# Designing a nanobody against the UPF0235 protein IRI77_36870

Target, from Bryobacterales: MDLDALRNSLKTDGRLALQIRVIPKSPKTQWAGELGDGSLKVKLAAVPEKGKANEELIRFLAGEFGVRRQQVEIVAGATNPHKQVRIIA

Starting nanobody, numbered sequentially along the chain: QVQLQESGGGLVQPGGSLRLSCAASGFTVSRYAMGWFRQAPGKEREFVAASNRGGGSTNYADSVKGRFTISTDNAKNTVYLQMNSLNSGDTAVYYCAAVHLYGLPGGTERIFDYWGQGTQVTVSS

Folding the sequences together gives this model.
């Protein structure tokens, strides 16, 4: 996984779309690799209920891409471990 | 300026085949996730097929698996939908869609940023 390439895409295009597979109930929120279809895995230090995992994912991605939380949207999969995310610079 | 132009729609008999084309300009199709959706009269637009960037992975609606194939021709910057064994349930306006996505689209139209104007496919006896 090449995080710098993703950051450059966001800077160049003003937007970035990611397919994310989340793994909740982890001791630390962190990147956990890439799947064969180009999807990215993220371990989340959050329980999978009451929107906690989604809030933690948004916080994490905002930090990793240097954007505010409002610039990160889960556009699909809010109740699913497979989430589609849009980031607008 | 990104544009998508569908073509290849028409009237076809049940059991027949048709290939839809989606010519892209303003971006390189191999760097984008591509999708096909369709909308029958009086129904919501529904997912048909998608591919990730580069076309290595594909996803199909259950109703079209084994009959439809999404593919690309990078030299022509064009995405195709090969439709075989057509039936009346396939009658719809077919839309091409694109997004710069890392991963395989899950069938939700909201992720797609760019859309064509559609091409009509009519399957009748």
């Amino acid at each position: 996984m090449d995080l710098d390439a993703l950051r450059n895409s966001l800077k160049t295009d003003g937007r970035l779309a990611l397919q994310i597979r989340v793994i909740p109930k982890s001791p630390k929120t962190q990147w956990a690799g890439e799947l064969g279809d180009g999807s990215l895995k993220v371990k989340l230090a959050a329980v999978p209920e009451k929107g906690k995992a989604n809030e933690e994912l948004i916080r994490f991605l905002a930090g990793e891409f240097g954007v505010r939380r409002q610039q990160v949207e889960i556009v699909a999969g809010a109740t699913n471990p497979h989430k589609q995310v849009r980031i607008i610079a | 300026q990104v544009q998508l132009q569908e073509s290849g729609g028409g009237l076809v008999q049940p059991g027949g085949s048709l290939r839809l084309s989606c010519a892209a300009s303003g971006f390189t199709v191999s760097r984008y996730a591509m999708g096909w959706f369709r909308q029958a009269p009086g129904k919501e637009r529904e997912f048909v097929a998608a591919s990730n960037r580069g076309g290595g992975s594909t996803n199909y609606a259950d109703s079209v698996k084994g009959r439809f194939t999404i593919s690309t021709d990078n030299a022509k910057n064009t995405v195709y939908l090969q439709m075989n064994s057509l039936n009346s349930g396939d009658t719809a306006v077919y839309y091409c869609a694109a997004v710069h996505l890392y991963g395989l689209p899950g069938g939700t139209e909201r992720i797609f940023d760019y859309w064509g104007q559609g091409t009509q496919v009519t399957v009748s006896s």

All structures and outcomes described here are computed predictions, and none is a laboratory measurement.

## CDR2 and the flanks of CDR3

Assuming a variant with N52S and D113G were built, would it bind better than the starting design? Probably not; it is predicted to fall far short. In the starting design, Asn52 in CDR2 hydrogen-bonds to the backbone of target Asp37, while Asp113 in CDR3 rests against target Arg15 and forms a salt bridge with it. Serine has a shorter reach than asparagine, and glycine offers no charge. The variant yields no reliable bound structure, and this trial cannot say which substitution is responsible.

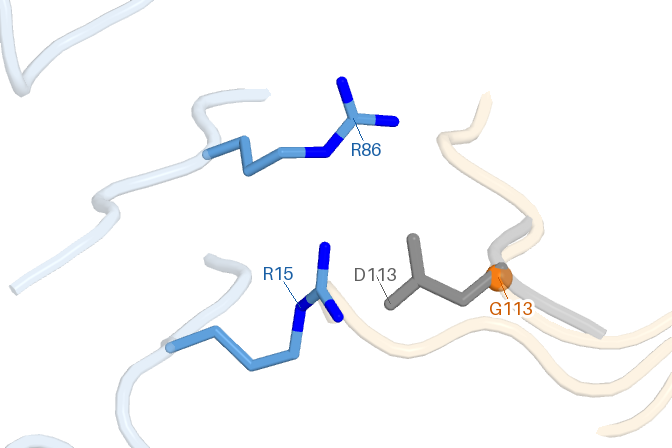
D113G near target Arg15 and Arg86, with the variant laid onto the earlier pose, the old side chain in gray, the new in orange and target residues in blue. In every panel, a dashed line is a polar contact in that particular model; some don't hold up in repeat predictions, and the text doesn't count them.

If we introduce S57Y and P105T, should we expect the binder to improve? Yes, an improvement is expected. Ser57 in CDR2 lies against target Asp37, and the larger tyrosine covers Gly36 of the same loop as well. In CDR3, Pro105 only grazes target Gln84, whereas threonine has a hydroxyl that hydrogen-bonds to it. Binder His100 also gains a backbone hydrogen bond with target Ala17. Either substitution could account for the gain. Both are carried forward in the parent, the best design so far, on which the next trial builds.

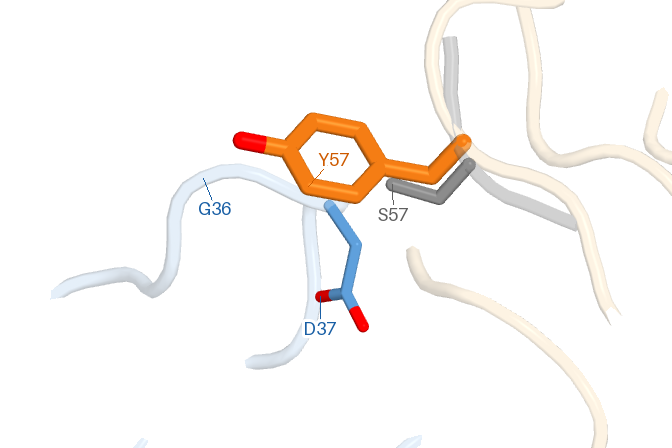
S57Y beside target Gly36 and Asp37.

What do N52W and R110Y together do to binding strength? Predicted binding drops sharply. In the parent, Asn52 hydrogen-bonds to the backbone of target Asp37. Arg110 in CDR3 bonds to the backbone of target Val75 and uses its own backbone to bond to target Arg86. Bulky aromatic rings may be unable to reproduce this polar geometry, but with no dependable pose and two substitutions at once, the cause stays open.

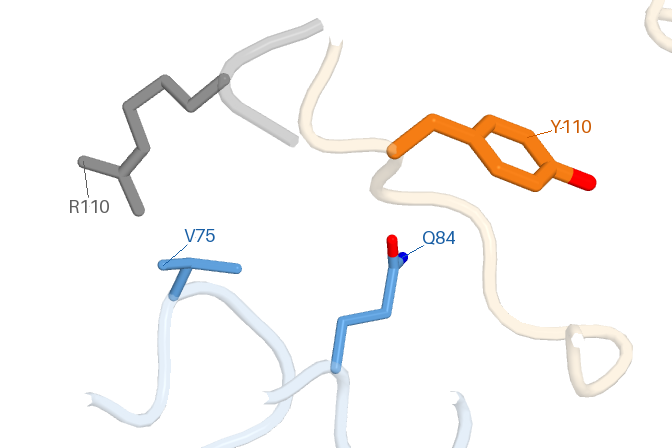
R110Y near target Val75 and Gln84, with the variant laid onto the earlier pose.

## The middle of CDR3

Would a G103A variant beat the parent? Probably not; its predicted binding is far weaker. Binder Gly103 brushes target Gln19, Asp37, Gly38 and Ser39, and adding a single methyl group leaves the complex without a trustworthy pose. The likely inference is that there is no room for a side chain, or that CDR3 needs a backbone shape that glycine adopts most easily. Light contact does not make a position free to change.

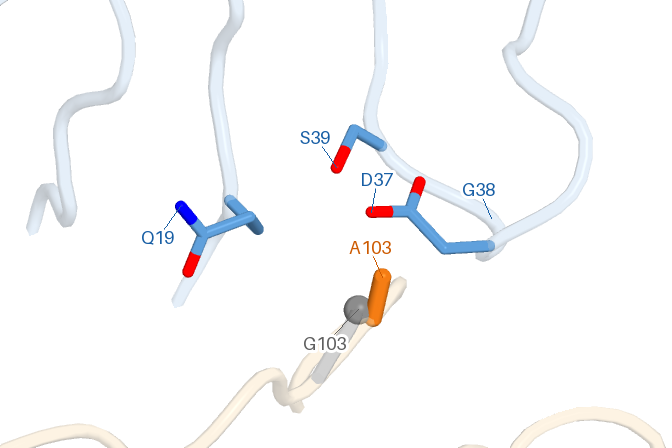
G103A among target Gln19, Asp37, Gly38 and Ser39.

Should we expect L104F to help? No, expect a decline. Binder residue 104 sits against target Asp37 as either leucine or phenylalanine, so the ring finds no new partner. Elsewhere, binder Asp113 gains a salt bridge with target Arg86, but Thr105 loses its hydrogen bond to target Gln84. The larger side chain may nudge the loop enough to disturb its neighbor.

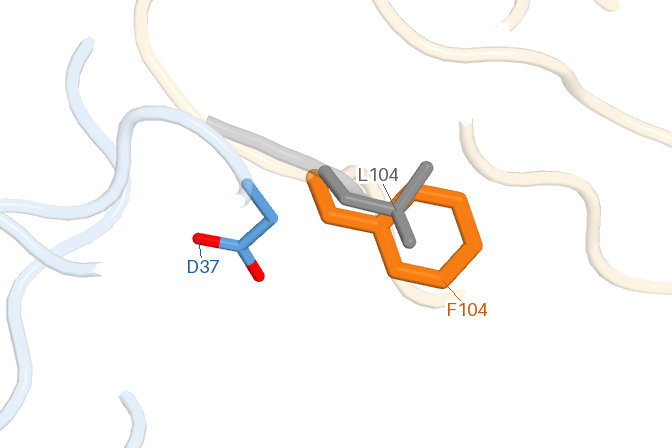
L104F next to target Asp37.

How does Y102L affect the binder? Binding is predicted to weaken. Binder Tyr102 nestles against Leu6 on the target's helix and Leu16 and Leu18 on the adjoining strand. It hydrogen-bonds to target Ser9, and its backbone pairs with target Ala17 and Gln19. Leucine preserves the backbone pairing and the contacts with Leu6 and Leu18, but loses Leu16 and Ser9. It probably fills this hydrophobic site less completely than a ring does.

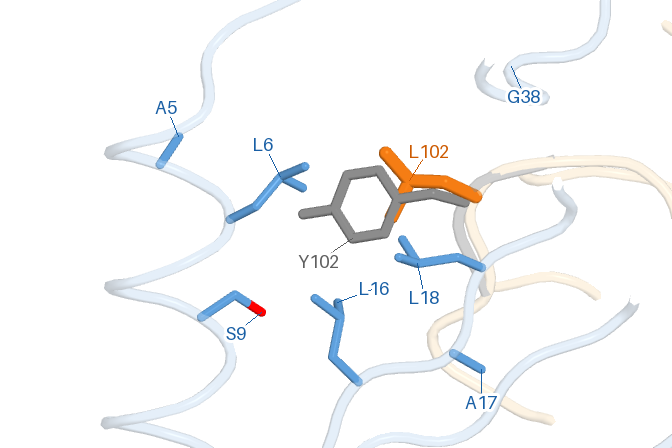
Y102L with surrounding target residues, including Leu6, Ser9, Leu16 and Leu18.

If a variant carried Y102V and L104I, would it outdo the parent? That is unlikely; it is predicted to do far worse. Val102 retains the backbone pairing and touches target Leu18 and Leu40, but gives up Leu6, Ser9 and Leu16. Ile104 meets target Asp37 just as leucine does. The lost contacts suggest that valine is too short to span helix and strand, although the isoleucine may share the blame.

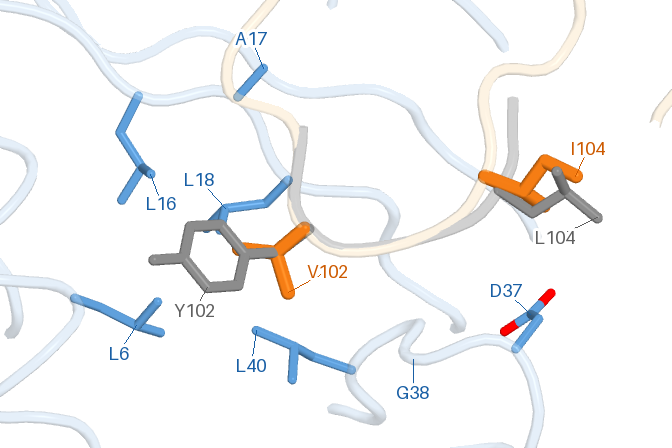
Y102V and L104I near target Leu6, Leu16, Leu18, Asp37 and Leu40.

If we introduce G103E, should the binder improve? No, expect a steep decline. The parent's glycine lies close to target Gln19 and the stretch from Asp37 to Ser39, and with glutamate no convincing complex emerges. Repulsion from Asp37 could contribute, but uncharged alanine is also heavily penalized, so crowding or backbone strain is the more general explanation.

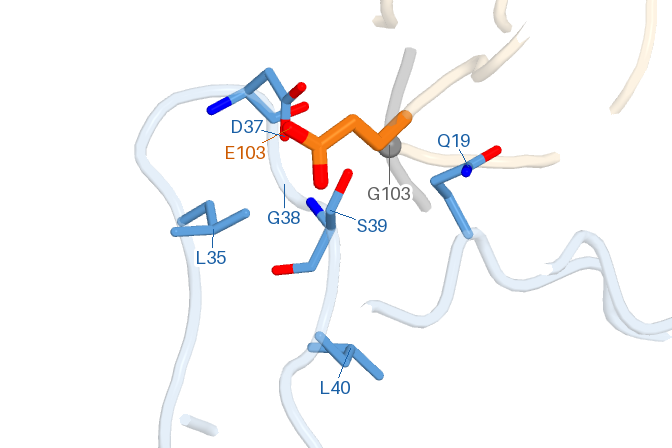
G103E near target Gln19, Asp37, Gly38 and Ser39, with the variant laid onto the earlier pose.

What is the effect of G103Q on binding strength? Predicted strength falls greatly. Glutamine is about the size of glutamate and has no charge, yet it too gives no reliable pose in place of glycine's light contacts. This supports the inference that the trouble is having a side chain here at all.

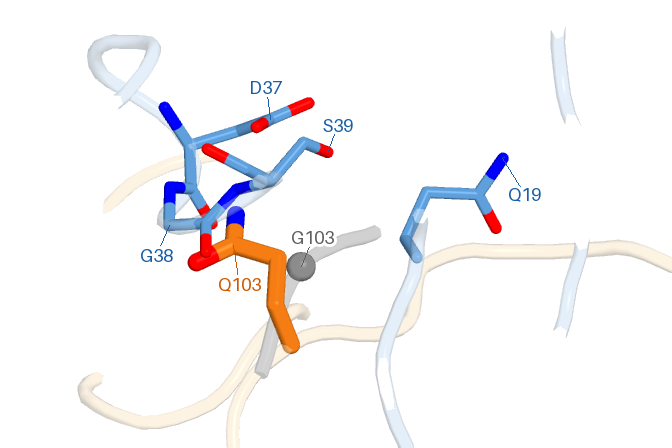
G103Q beside target Gln19, Asp37, Gly38 and Ser39, with the variant laid onto the earlier pose.

Would Y102L combined with G103N bind better than the parent? Probably not; the model puts it far behind. The pair removes both the ring that meets the target's leucines and the glycine beside target Gly38, and the bound structure becomes uncertain. Y102L alone costs less and keeps a pose, so Asn103 probably adds to the damage, even though asparagine can mimic some of glycine's backbone shapes.

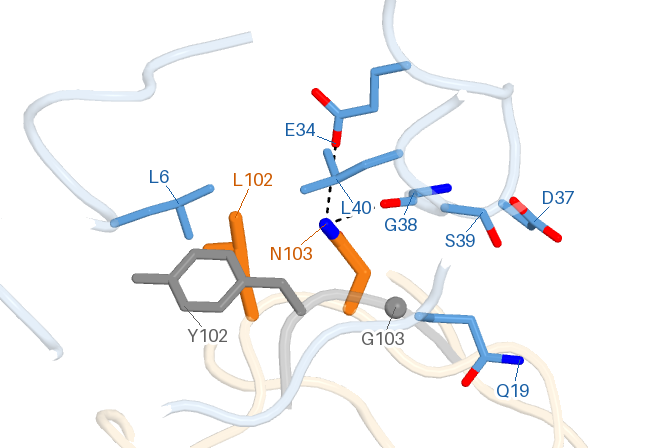
Y102L and G103N near target Leu6, Gln19, Asp37, Gly38 and Ser39.

## Along the target strand from Arg15 to Gln19

Should we expect an improvement from D113T? No, a decline is predicted. Binder Asp113 both leans on target Arg15 and forms a salt bridge with it, while neutral threonine hardly reaches it. The backbone hydrogen bond between binder His100 and target Ala17 also disappears. The charge pair may help hold this end of CDR3 against the strand.

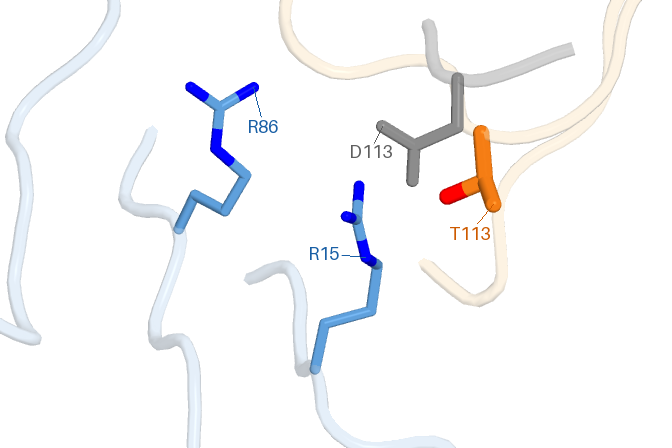
D113T near target Arg15 and Arg86.

How does Y102F change binding? Predicted binding is essentially unaffected, and the parent keeps its tyrosine. Phenylalanine retains the contacts with target Leu6, Leu16 and Leu18 and the backbone pairing with Ala17 and Gln19. It still touches Ser9 but cannot hydrogen-bond to it. Taken with the leucine result, this suggests that the ring matters and the hydroxyl is dispensable.

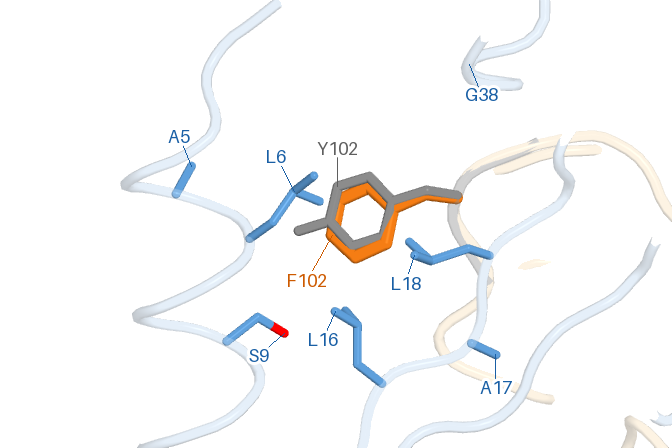
Y102F with surrounding target residues, including Leu6, Ser9, Leu16 and Leu18.

Assuming a variant with Y57D and L101F were built, would it beat the parent? Probably not; it is expected to fall well short. Tyr57 covers target Gly36 and Asp37, whereas aspartate makes only slight contact with Asp37 and brings a like charge toward it. In CDR3, Phe101 keeps leucine's contacts with target Ala17 and Leu18 and adds Gln19 and Gln84. However, the hydrogen bonds from binder Asn52 to Asp37 and from Thr105 to Gln84 are lost. Repulsion at 57, crowding at 101 or both could be responsible.

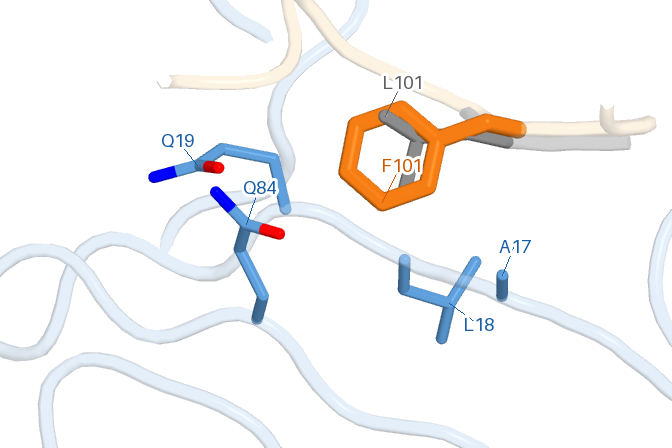
L101F against target Ala17, Leu18, Gln19 and Gln84.

If we introduce L101M, should we expect a better binder? Yes, a large improvement is expected. Binder Leu101 contacts target Ala17 and Leu18. Methionine keeps Ala17, leaves Leu18 and extends to Gln19 and Gln84, while binder Gly103 gains a backbone hydrogen bond with target Gly38. Phenylalanine reaches the same glutamines, so reach may be only part of the explanation: a slender, flexible chain probably also lets the loop settle closer. This variant becomes the parent.

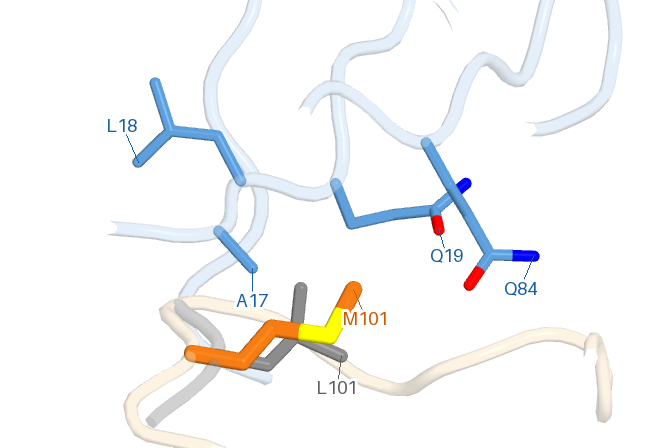
L101M against target Ala17, Leu18, Gln19 and Gln84.

What does D113N do to binding strength? It is predicted to decrease. Asparagine is close to aspartate in shape and still rests against target Arg15, but an ordinary hydrogen bond replaces the salt bridge. Binder Tyr102 also loses its bond to target Ser9, although the phenylalanine trial suggests that this costs little. With threonine and asparagine both falling short, the negative charge appears to be what counts.

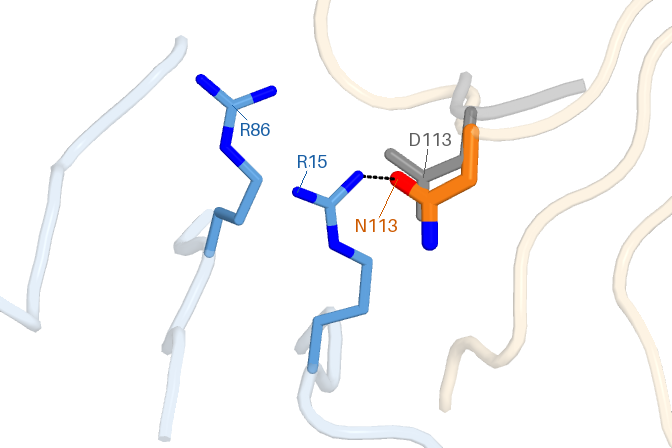
D113N near target Arg15 and Arg86.

Would an H100N variant bind better than the parent? Most likely, yes, according to the prediction. His100 in CDR3 touches target Ser9, hydrogen-bonds to Asp13 and pairs its backbone with Ala17. Asparagine keeps the Asp13 and Ala17 bonds and adds hydrogen bonds to Ser9 and the backbone of Arg15. Its compact amide can both donate and accept, which seems to suit this polar junction of helix and strand. Binder Tyr102 gives up its bond to Ser9, again apparently at little cost. The substitution is kept.

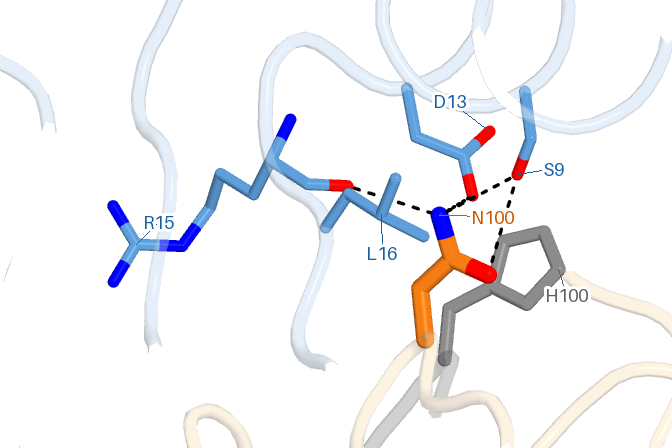
H100N among target Ser9, Asp13, Arg15 and Leu16.

## The whole interface

The best design carries S57Y, P105T, L101M and H100N. It has a confidently modelled interface and is predicted to bind far better than the starting nanobody.

Its sequence: QVQLQESGGGLVQPGGSLRLSCAASGFTVSRYAMGWFRQAPGKEREFVAASNRGGGYTNYADSVKGRFTISTDNAKNTVYLQMNSLNSGDTAVYYCAAVNMYGLTGGTERIFDYWGQGTQVTVSS

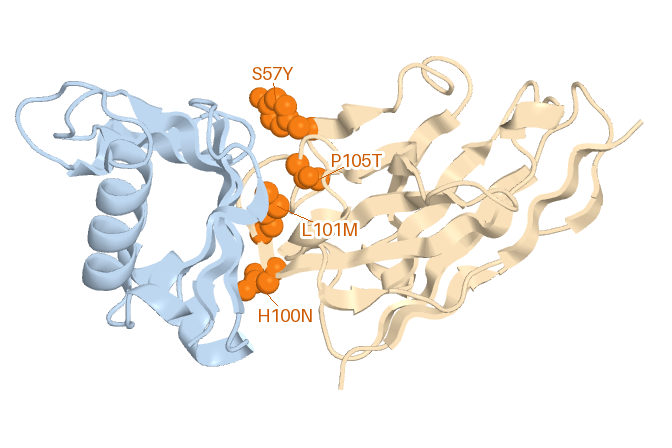
The final complex, with the target in pale blue, the binder in pale orange and the side chains that differ from the start as orange spheres.

The predictions favor a binder whose CDR3 pairs its backbone with the target strand at Ala17 and Gln19. Along that stretch, they favor a compact amide at 100 for target Ser9, Asp13 and the Arg15 backbone, and a flexible methionine at 101 for Ala17, Gln19 and Gln84. Position 102 does best with an aromatic ring, tyrosine or phenylalanine, against target Leu6, Leu16 and Leu18, followed by glycine at 103. At 113 they favor aspartate, which in the final model forms salt bridges with target Arg15 and Arg86.

Around this core, the best design sets Asn52, Tyr57 and Leu104 against the target's Gly36–Asp37 loop, and Thr105 and Thr108 against Gln84. Binder Arg110 pairs with target Glu73, Ile111 lies on Ala17, Val75 and Gln84, and Tyr32 in CDR1 bonds to Asp13. The separate contributions of most of these are untested.

The predictions argue against a side chain at 103, a smaller aliphatic residue at 102, phenylalanine at 104 and loss of the charge at 113. Tryptophan or serine at 52, aspartate at 57, phenylalanine at 101, isoleucine at 104 and tyrosine at 110 also warrant caution, although each was tried only alongside another substitution.